# Interface substitutions in a minibinder against a Deferribacterales thiamine phosphate synthase/TenI domain-containing protein

Target, the thiamine phosphate synthase/TenI domain-containing protein: MKILFILDYTTFRENIFDVAKEASTYADAIWFRIKNIDTVDILYLSTRLRNDLPSSHLILSERPDIAQIAGFNGVHLGSNSIPTHTIKKAFPDLELGYSAHSINEIEEIEADYYTLSPIFYTKKEYEVDPLGPVNVSFVGKRIYALGGISINNVAELFNRGFYGIAGISFFKDLNVLSRKIKSC

Starting design, a 72-residue minibinder: SSELEDLIARLRKAIRELKRGTADKRKVQRLIVEILARLDANRDIYGDDADEEDKEFRRLIIEFAALIRAQQ

A model of the two together, with the target as the first chain:
Amino acid sequence: MKILFILDYTTFRENIFDVAKEASTYADAIWFRIKNIDTVDILYLSTRLRNDLPSSHLILSERPDIAQIAGFNGVHLGSNSIPTHTIKKAFPDLELGYSAHSINEIEEIEADYYTLSPIFYTKKEYEVDPLGPVNVSFVGKRIYALGGISINNVAELFNRGFYGIAGISFFKDLNVLSRKIKSC
Amino acid sequence: SSELEDLIARLRKAIRELKRGTADKRKVQRLIVEILARLDANRDIYGDDADEEDKEFRRLIIEFAALIRAQQ
């Protein structure tokens, strides 16, 4: 399985560049997740991340215009975003991810990859029933399991058709996780 | 609007100057940031319903990104 590390600006703040550098050693892709920040700041932060990580696969939240300018590989979208087919027409070179909360959304919405959340319980999603370690092999899509994933539960996702795992909070365990899931 | 039209025209000119070597990429970046700051966060400048100015801005972003990549 692959690792999509979520570089969440709200979680990491001023540490995002150090966190990104360390995460780039173990993660197959890095999703720079940033919201409610001025466009100027998103552009400068994204440009620096690209310069610091010239060979990393970088994905930006929401902003295909900034992703294109900064030289990111893709954008990650959700239900409140501009539709994926619209972005694909305007920016055909960008890889498109989508935040799905059900298999039905994955089947209905065209994207290059998906996150499926929440898989396990999390503090942020305590009010939402988790999907559990569902089998997604029949879907035939690139799906990252997201939500409450740790060293202690990642083995429950083995042989279920997931392309990989995604998360923020397992940053300290990235080395161990990368070894544990590499052949699964 | 006429203000956005003027900014996009200035951006087009700045990109031509960059190609000719008579301007640097920072001039182009400042114009892009100024245009982006004027766009509503929910404005669908990327959709089929986008007006001709929004479509021109998208083309200019893609062109600029290609020029920067070619300089590396």

The site is largely helical and mixes nonpolar target residues, including V40, I69, I82 and F91, with polar and charged ones such as T39, R63, D65, Q68 and K89. The binder meets it with helix 2, helix 3 and the connecting loop. All structures and binding outcomes here come from computation, not from measurement. Each variant is compared with its parent, the best design at that point.

## 1. L36→V

Consider L36→V, which greatly improves predicted binding. In helix 2, leucine rests against target T39. Valine keeps that contact, adds target I66 and forms a backbone hydrogen bond to target R63. Binder D40 gains a hydrogen bond to target T39 and a salt bridge with R63, and binder R43 meets target I82, while binder V33 loses its packing against target V40. The shorter side chain may let the helix settle closer. This variant becomes the parent.

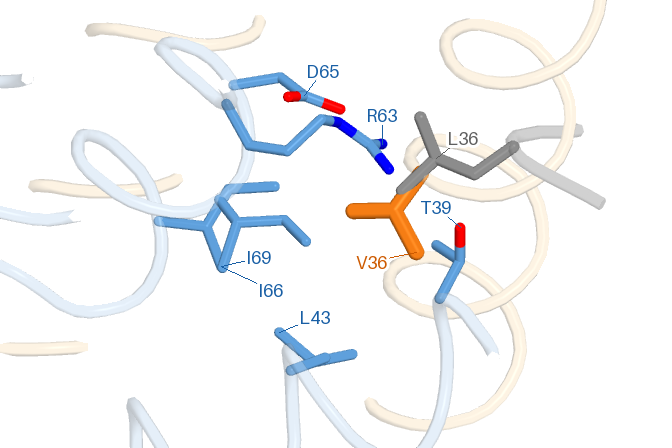
L36→V, with the old side chain in gray, the new one in orange, and target residues including T39, R63 and I66 in blue. Throughout, dashed lines are the polar contacts of just the one model drawn; the text goes by what most predictions agree on, which may be fewer bonds.

## 2. A65→N

Predicted affinity with A65→N is severely compromised. In the parent, this helix 3 alanine sits against target Q68 and I69, whereas the variant cannot be placed reliably on the target. A larger, polar amide probably fits poorly in that space, and alanine stays.

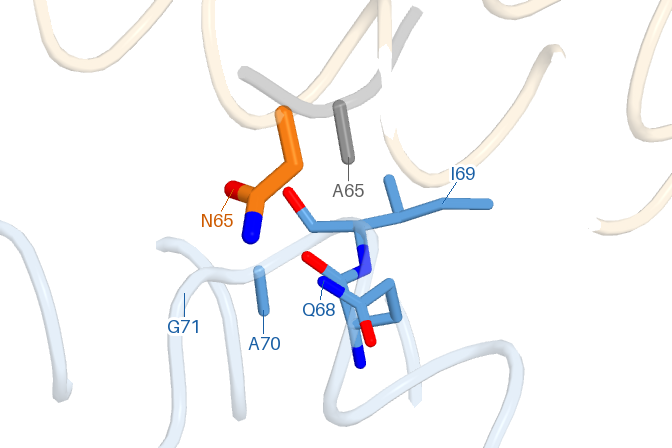
A65→N overlaid on the parent's pose, near target Q68, I69, A70 and G71.

## 3. I35→F

Modelled binding under I35→F is greatly impaired. The helix 2 isoleucine only grazes target I69, yet phenylalanine leaves the complex without a dependable arrangement. The rigid ring may crowd the interface or the binder's own helices. The parent is kept.

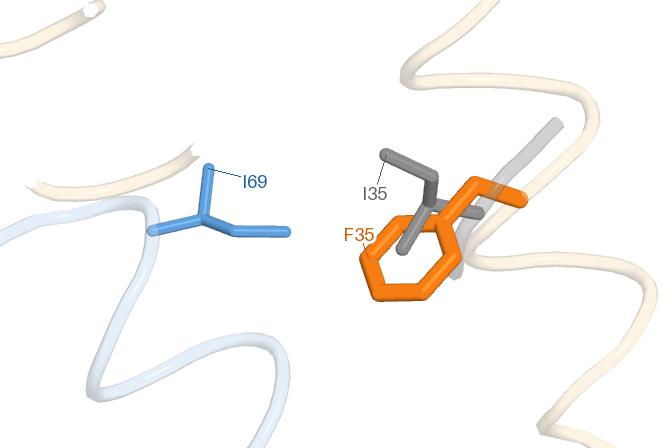
I35→F beside target I69.

## 4. V28→I

In a word, the prediction for V28→I is worse, and by a wide margin. V28 in helix 2 has no persistent contact with the target, and the variant's position on the site is uncertain. The contacts do not explain the loss. Valine is retained.

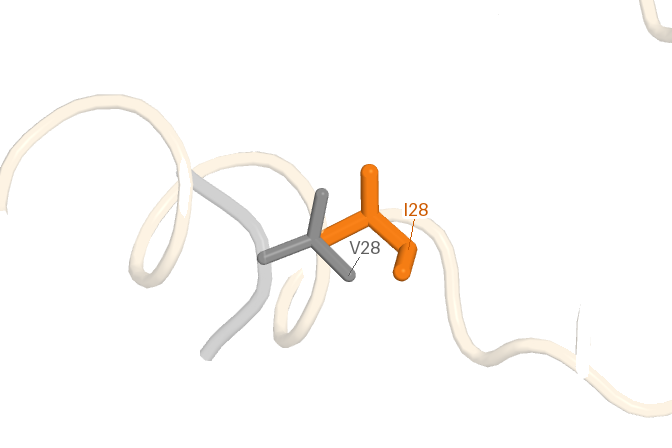
V28→I, with no target residue close enough to show.

## 5. V36→T

In terms of binding, V36→T is expected to make the binder far inferior to the parent. Valine lies against target T39 and I66, with its backbone hydrogen-bonded to R63, while threonine yields no convincing complex. The two side chains are similar in shape, so the likely cost is placing a hydroxyl where a methyl served in nonpolar packing. V36 remains.

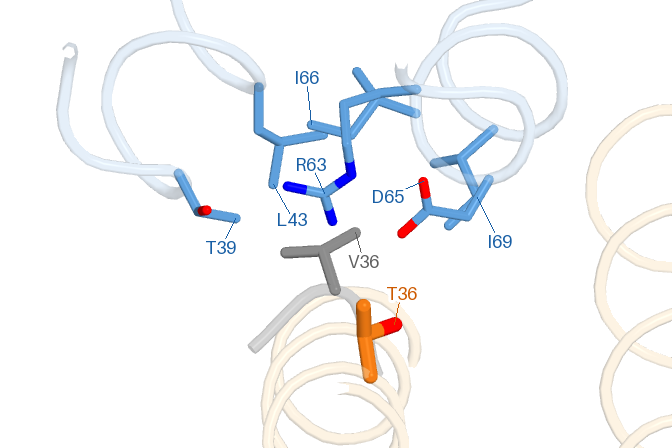
V36→T superimposed on the parent's pose, among target residues including T39, R63 and I66.

## 6. Y46→H and Q72→L

Per the model, Y46→H with Q72→L sharply impairs recognition of the target. The loop residue Y46 nestles against target P64, I82 and F91, whereas the terminal Q72 just brushes target N51. No trustworthy placement emerges for the variant. Losing the tyrosine's broad packing is a plausible cause, but the two effects cannot be separated. Neither substitution is kept.

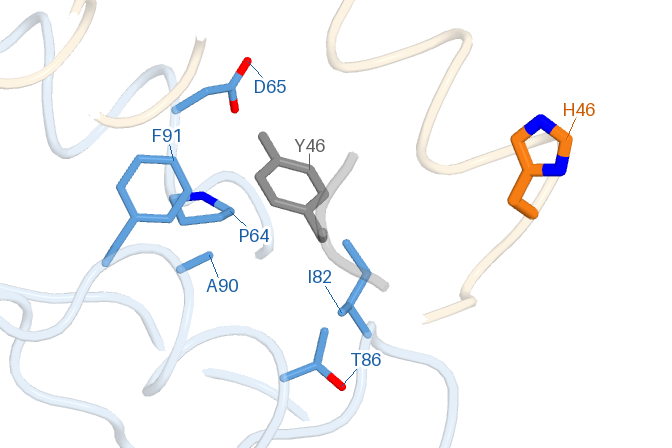
Y46→H laid over the parent's pose, near target P64, D65, I82 and F91.

## 7. I62→K

Consider I62→K, which makes computed binding much worse. I62 in helix 3 contacts target Q68 and F91, and with lysine the binding geometry becomes uncertain. A charged group is probably ill suited to a partly buried spot beside an aromatic ring. The parent is unchanged.

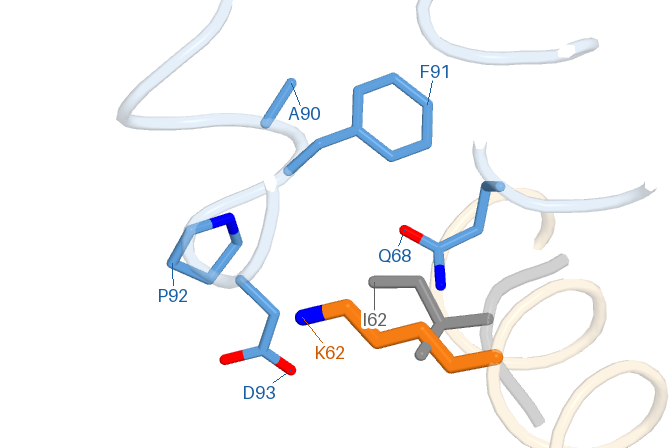
I62→K overlaid on the parent's pose, near target Q68, F91 and P92.

## 8. V33→A and Q72→K

Expected affinity with V33→A and Q72→K is heavily compromised. Both original contacts are light, with binder V33 skimming target V40 and L43 and binder Q72 skimming target N51. The variant has no well-defined docking position, and these marginal contacts do not reveal which substitution is responsible. Both are dropped.

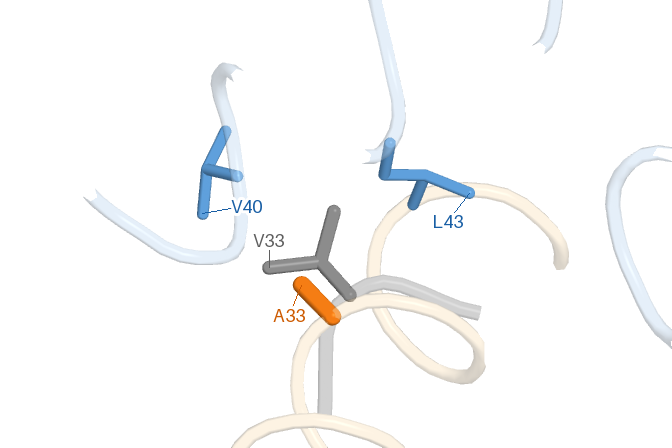
V33→A beside target V40 and L43.

## 9. R58→E

Predicted binding under R58→E is strongly impaired. The helix 3 arginine leans on target A90, while the glutamate variant cannot be positioned with confidence. Shortening the side chain may remove that packing, and reversing its charge may disturb an already acidic stretch of the binder. R58 stays.

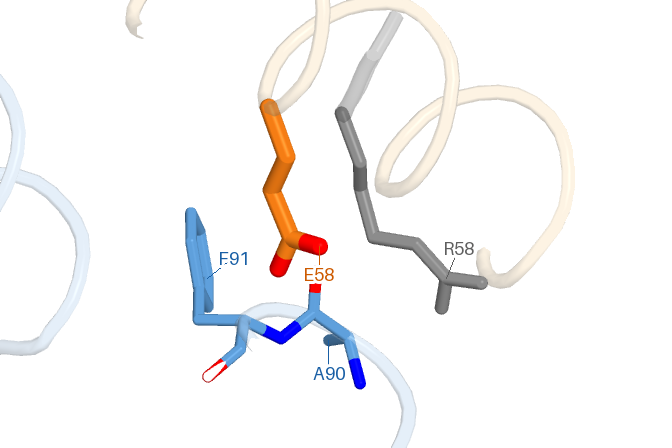
R58→E superimposed on the parent's pose, beside target A90 and F91.

## 10. I35→L and D40→N

The prediction for I35→L with D40→N is, in a word, worse. Position 35 loses its faint contact with target I69. N40 still hydrogen-bonds to target T39 and lies against R63, but a neutral hydrogen bond replaces the salt bridge to that arginine. Binder R69 also comes against target R50, bringing two positive charges together. Any of these changes could contribute, and neither substitution is carried forward.

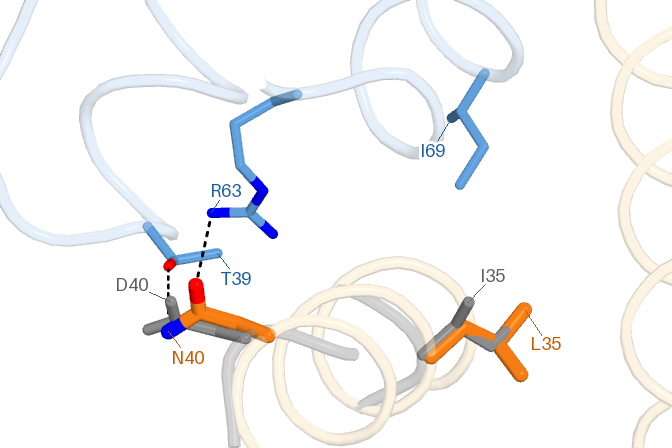
D40→N and I35→L with target T39, R63 and I69.

## 11. R12→K and I62→L

For binding the target, R12→K with I62→L is predicted to be superior to the parent. Position 12 in helix 1 has no lasting target contact with either side chain. L62 meets target Q68 and F91 as isoleucine does and, unlike lysine, keeps the position nonpolar. Leucine may fit better, but the contacts are unchanged and neither substitution is tested alone. Both enter the new parent.

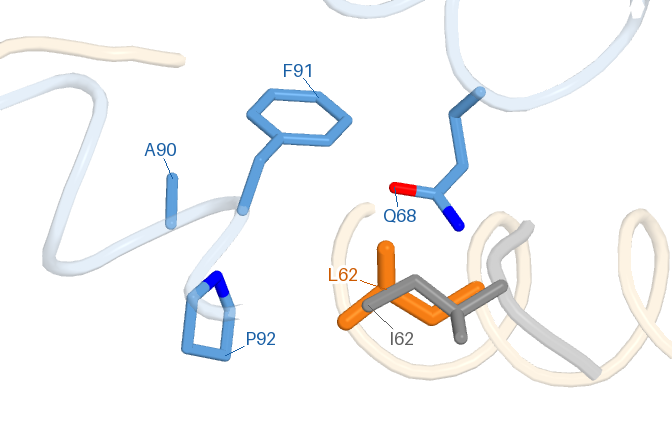
I62→L with target Q68, A90, F91 and P92.

## 12. I32→A

According to the model, I32→A enhances recognition of the target. The helix 2 isoleucine presses against target L43 and I69, which alanine scarcely reaches. In exchange, binder V33 gains target V40 and Y44, and binder I35 gains target I69. Binder R43 loses target I82, binder A65 loses target I69, and binder R69 gives up a hydrogen bond to the backbone of target Q68. Removing bulk may let neighbouring helix 2 residues seat better. The substitution is carried forward.

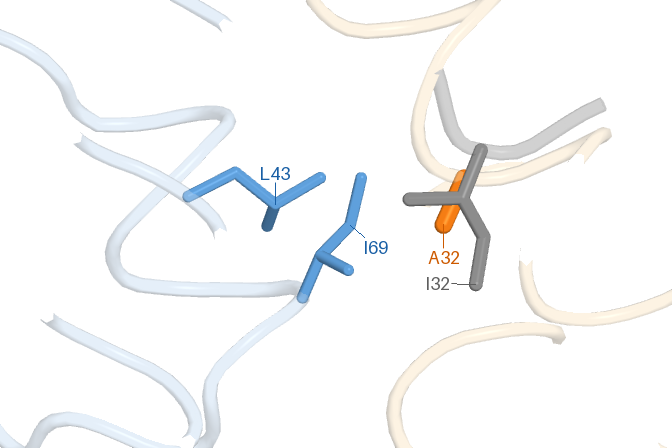
I32→A beside target L43 and I69.

## 13. A37→K

Consider A37→K, which improves modelled binding. Alanine in helix 2 only grazes target T39, whereas lysine lies against target V40, suggesting that its long aliphatic stem supplies useful packing. Binder A65 regains target I69, while target T39 loses its packing with binder V36 and its hydrogen bond with binder D40. This variant becomes the parent.

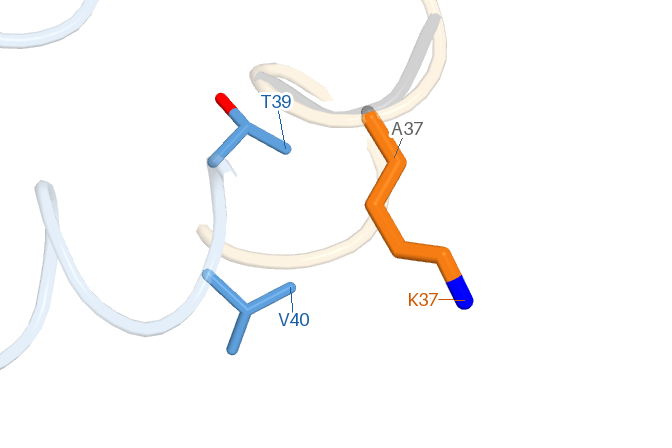
A37→K beside target T39 and V40.

## 14. E52→P

Computed affinity with E52→P is essentially unaltered. Neither residue engages the target from this helix 3 position. Proline often disrupts helices but may be tolerated this near the start of one. The parent is retained.

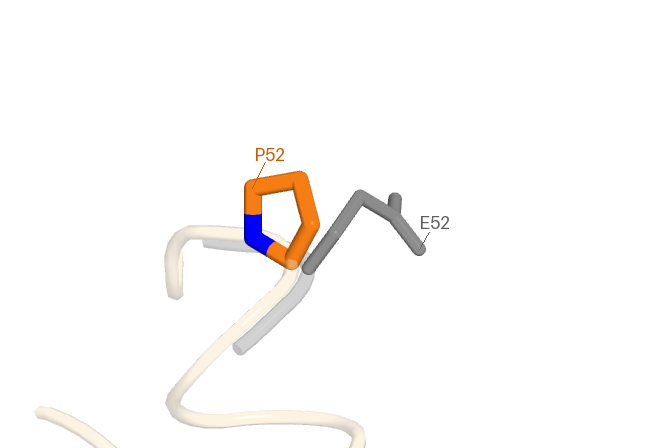
E52→P, with no target residue near enough to draw.

## 15. A9→E

Predicted binding under A9→E is roughly preserved. Neither alanine nor glutamate makes a stable target contact from helix 1, which probably explains why the added charge matters little. The substitution is not adopted.

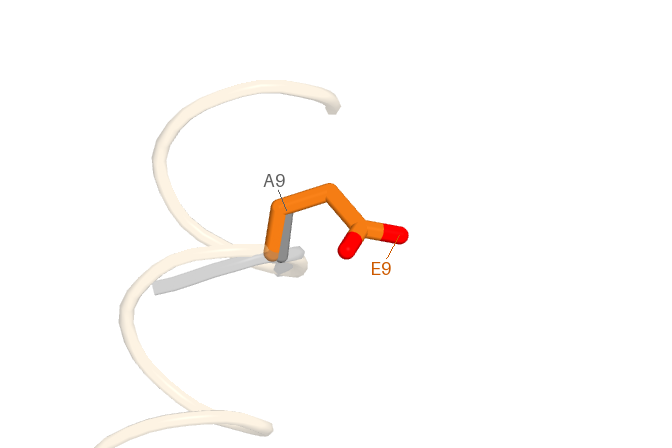
A9→E, with no target residue in close range.

## 16. L11→Q and I45→V

In a word, the expected effect of L11→Q with I45→V is neutral. Position 11 in helix 1 and position 45 in the loop lack sustained target contacts both before and after. The parent stands.

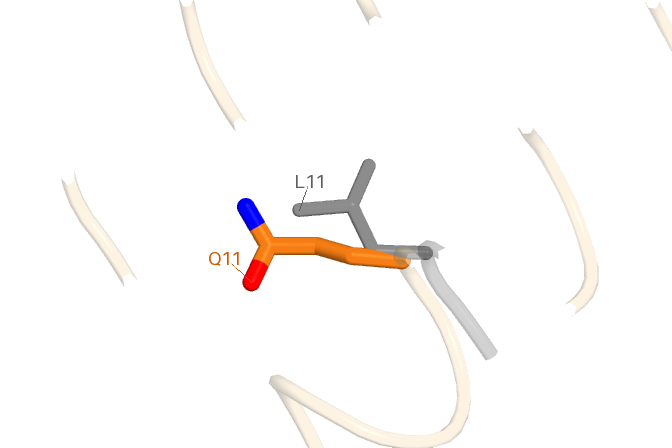
L11→Q, with no target residue close enough to appear.

## Final design and interface preferences

The best design carries R12→K, I32→A, L36→V, A37→K and I62→L. It is predicted to bind far better than the starting design, and its interface is modelled with confidence.

Final sequence: SSELEDLIARLKKAIRELKRGTADKRKVQRLAVEIVKRLDANRDIYGDDADEEDKEFRRLILEFAALIRAQQ

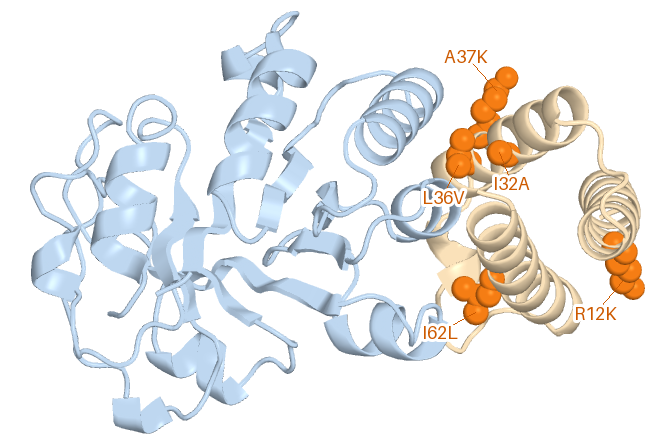
The final complex, with the target in pale blue, the binder in pale orange and the side chains that differ from the start as orange spheres.

Along binder helix 2, the predictions favor compact nonpolar side chains facing target L43, I66 and I69, with alanine at 32 and especially valine at 36. Around them, binder V33 and K37 cover target V40, binder I35 meets target I69, and binder L39 meets target D65. An acidic residue at 40 pairs with target R63.

In the modelled loop, Y46 spans target P64, I82 and F91 and hydrogen-bonds to D65. Binder R43 also reaches target I82, and binder D48 pairs with target K89, although none of these loop residues is tested alone. On helix 3, the predictions favor arginine at 58 against target A90, aliphatic residues at 61 and 62 against target I69 and F91 respectively, and a small alanine at 65 against target Q68 and I69.

They disfavor polar replacements at binder positions 36 and 65, lysine at 62, glutamate at 58, and extra bulk at 28 or 35. Replacing Y46 or neutralizing D40 also looks risky, though that evidence comes only from paired substitutions.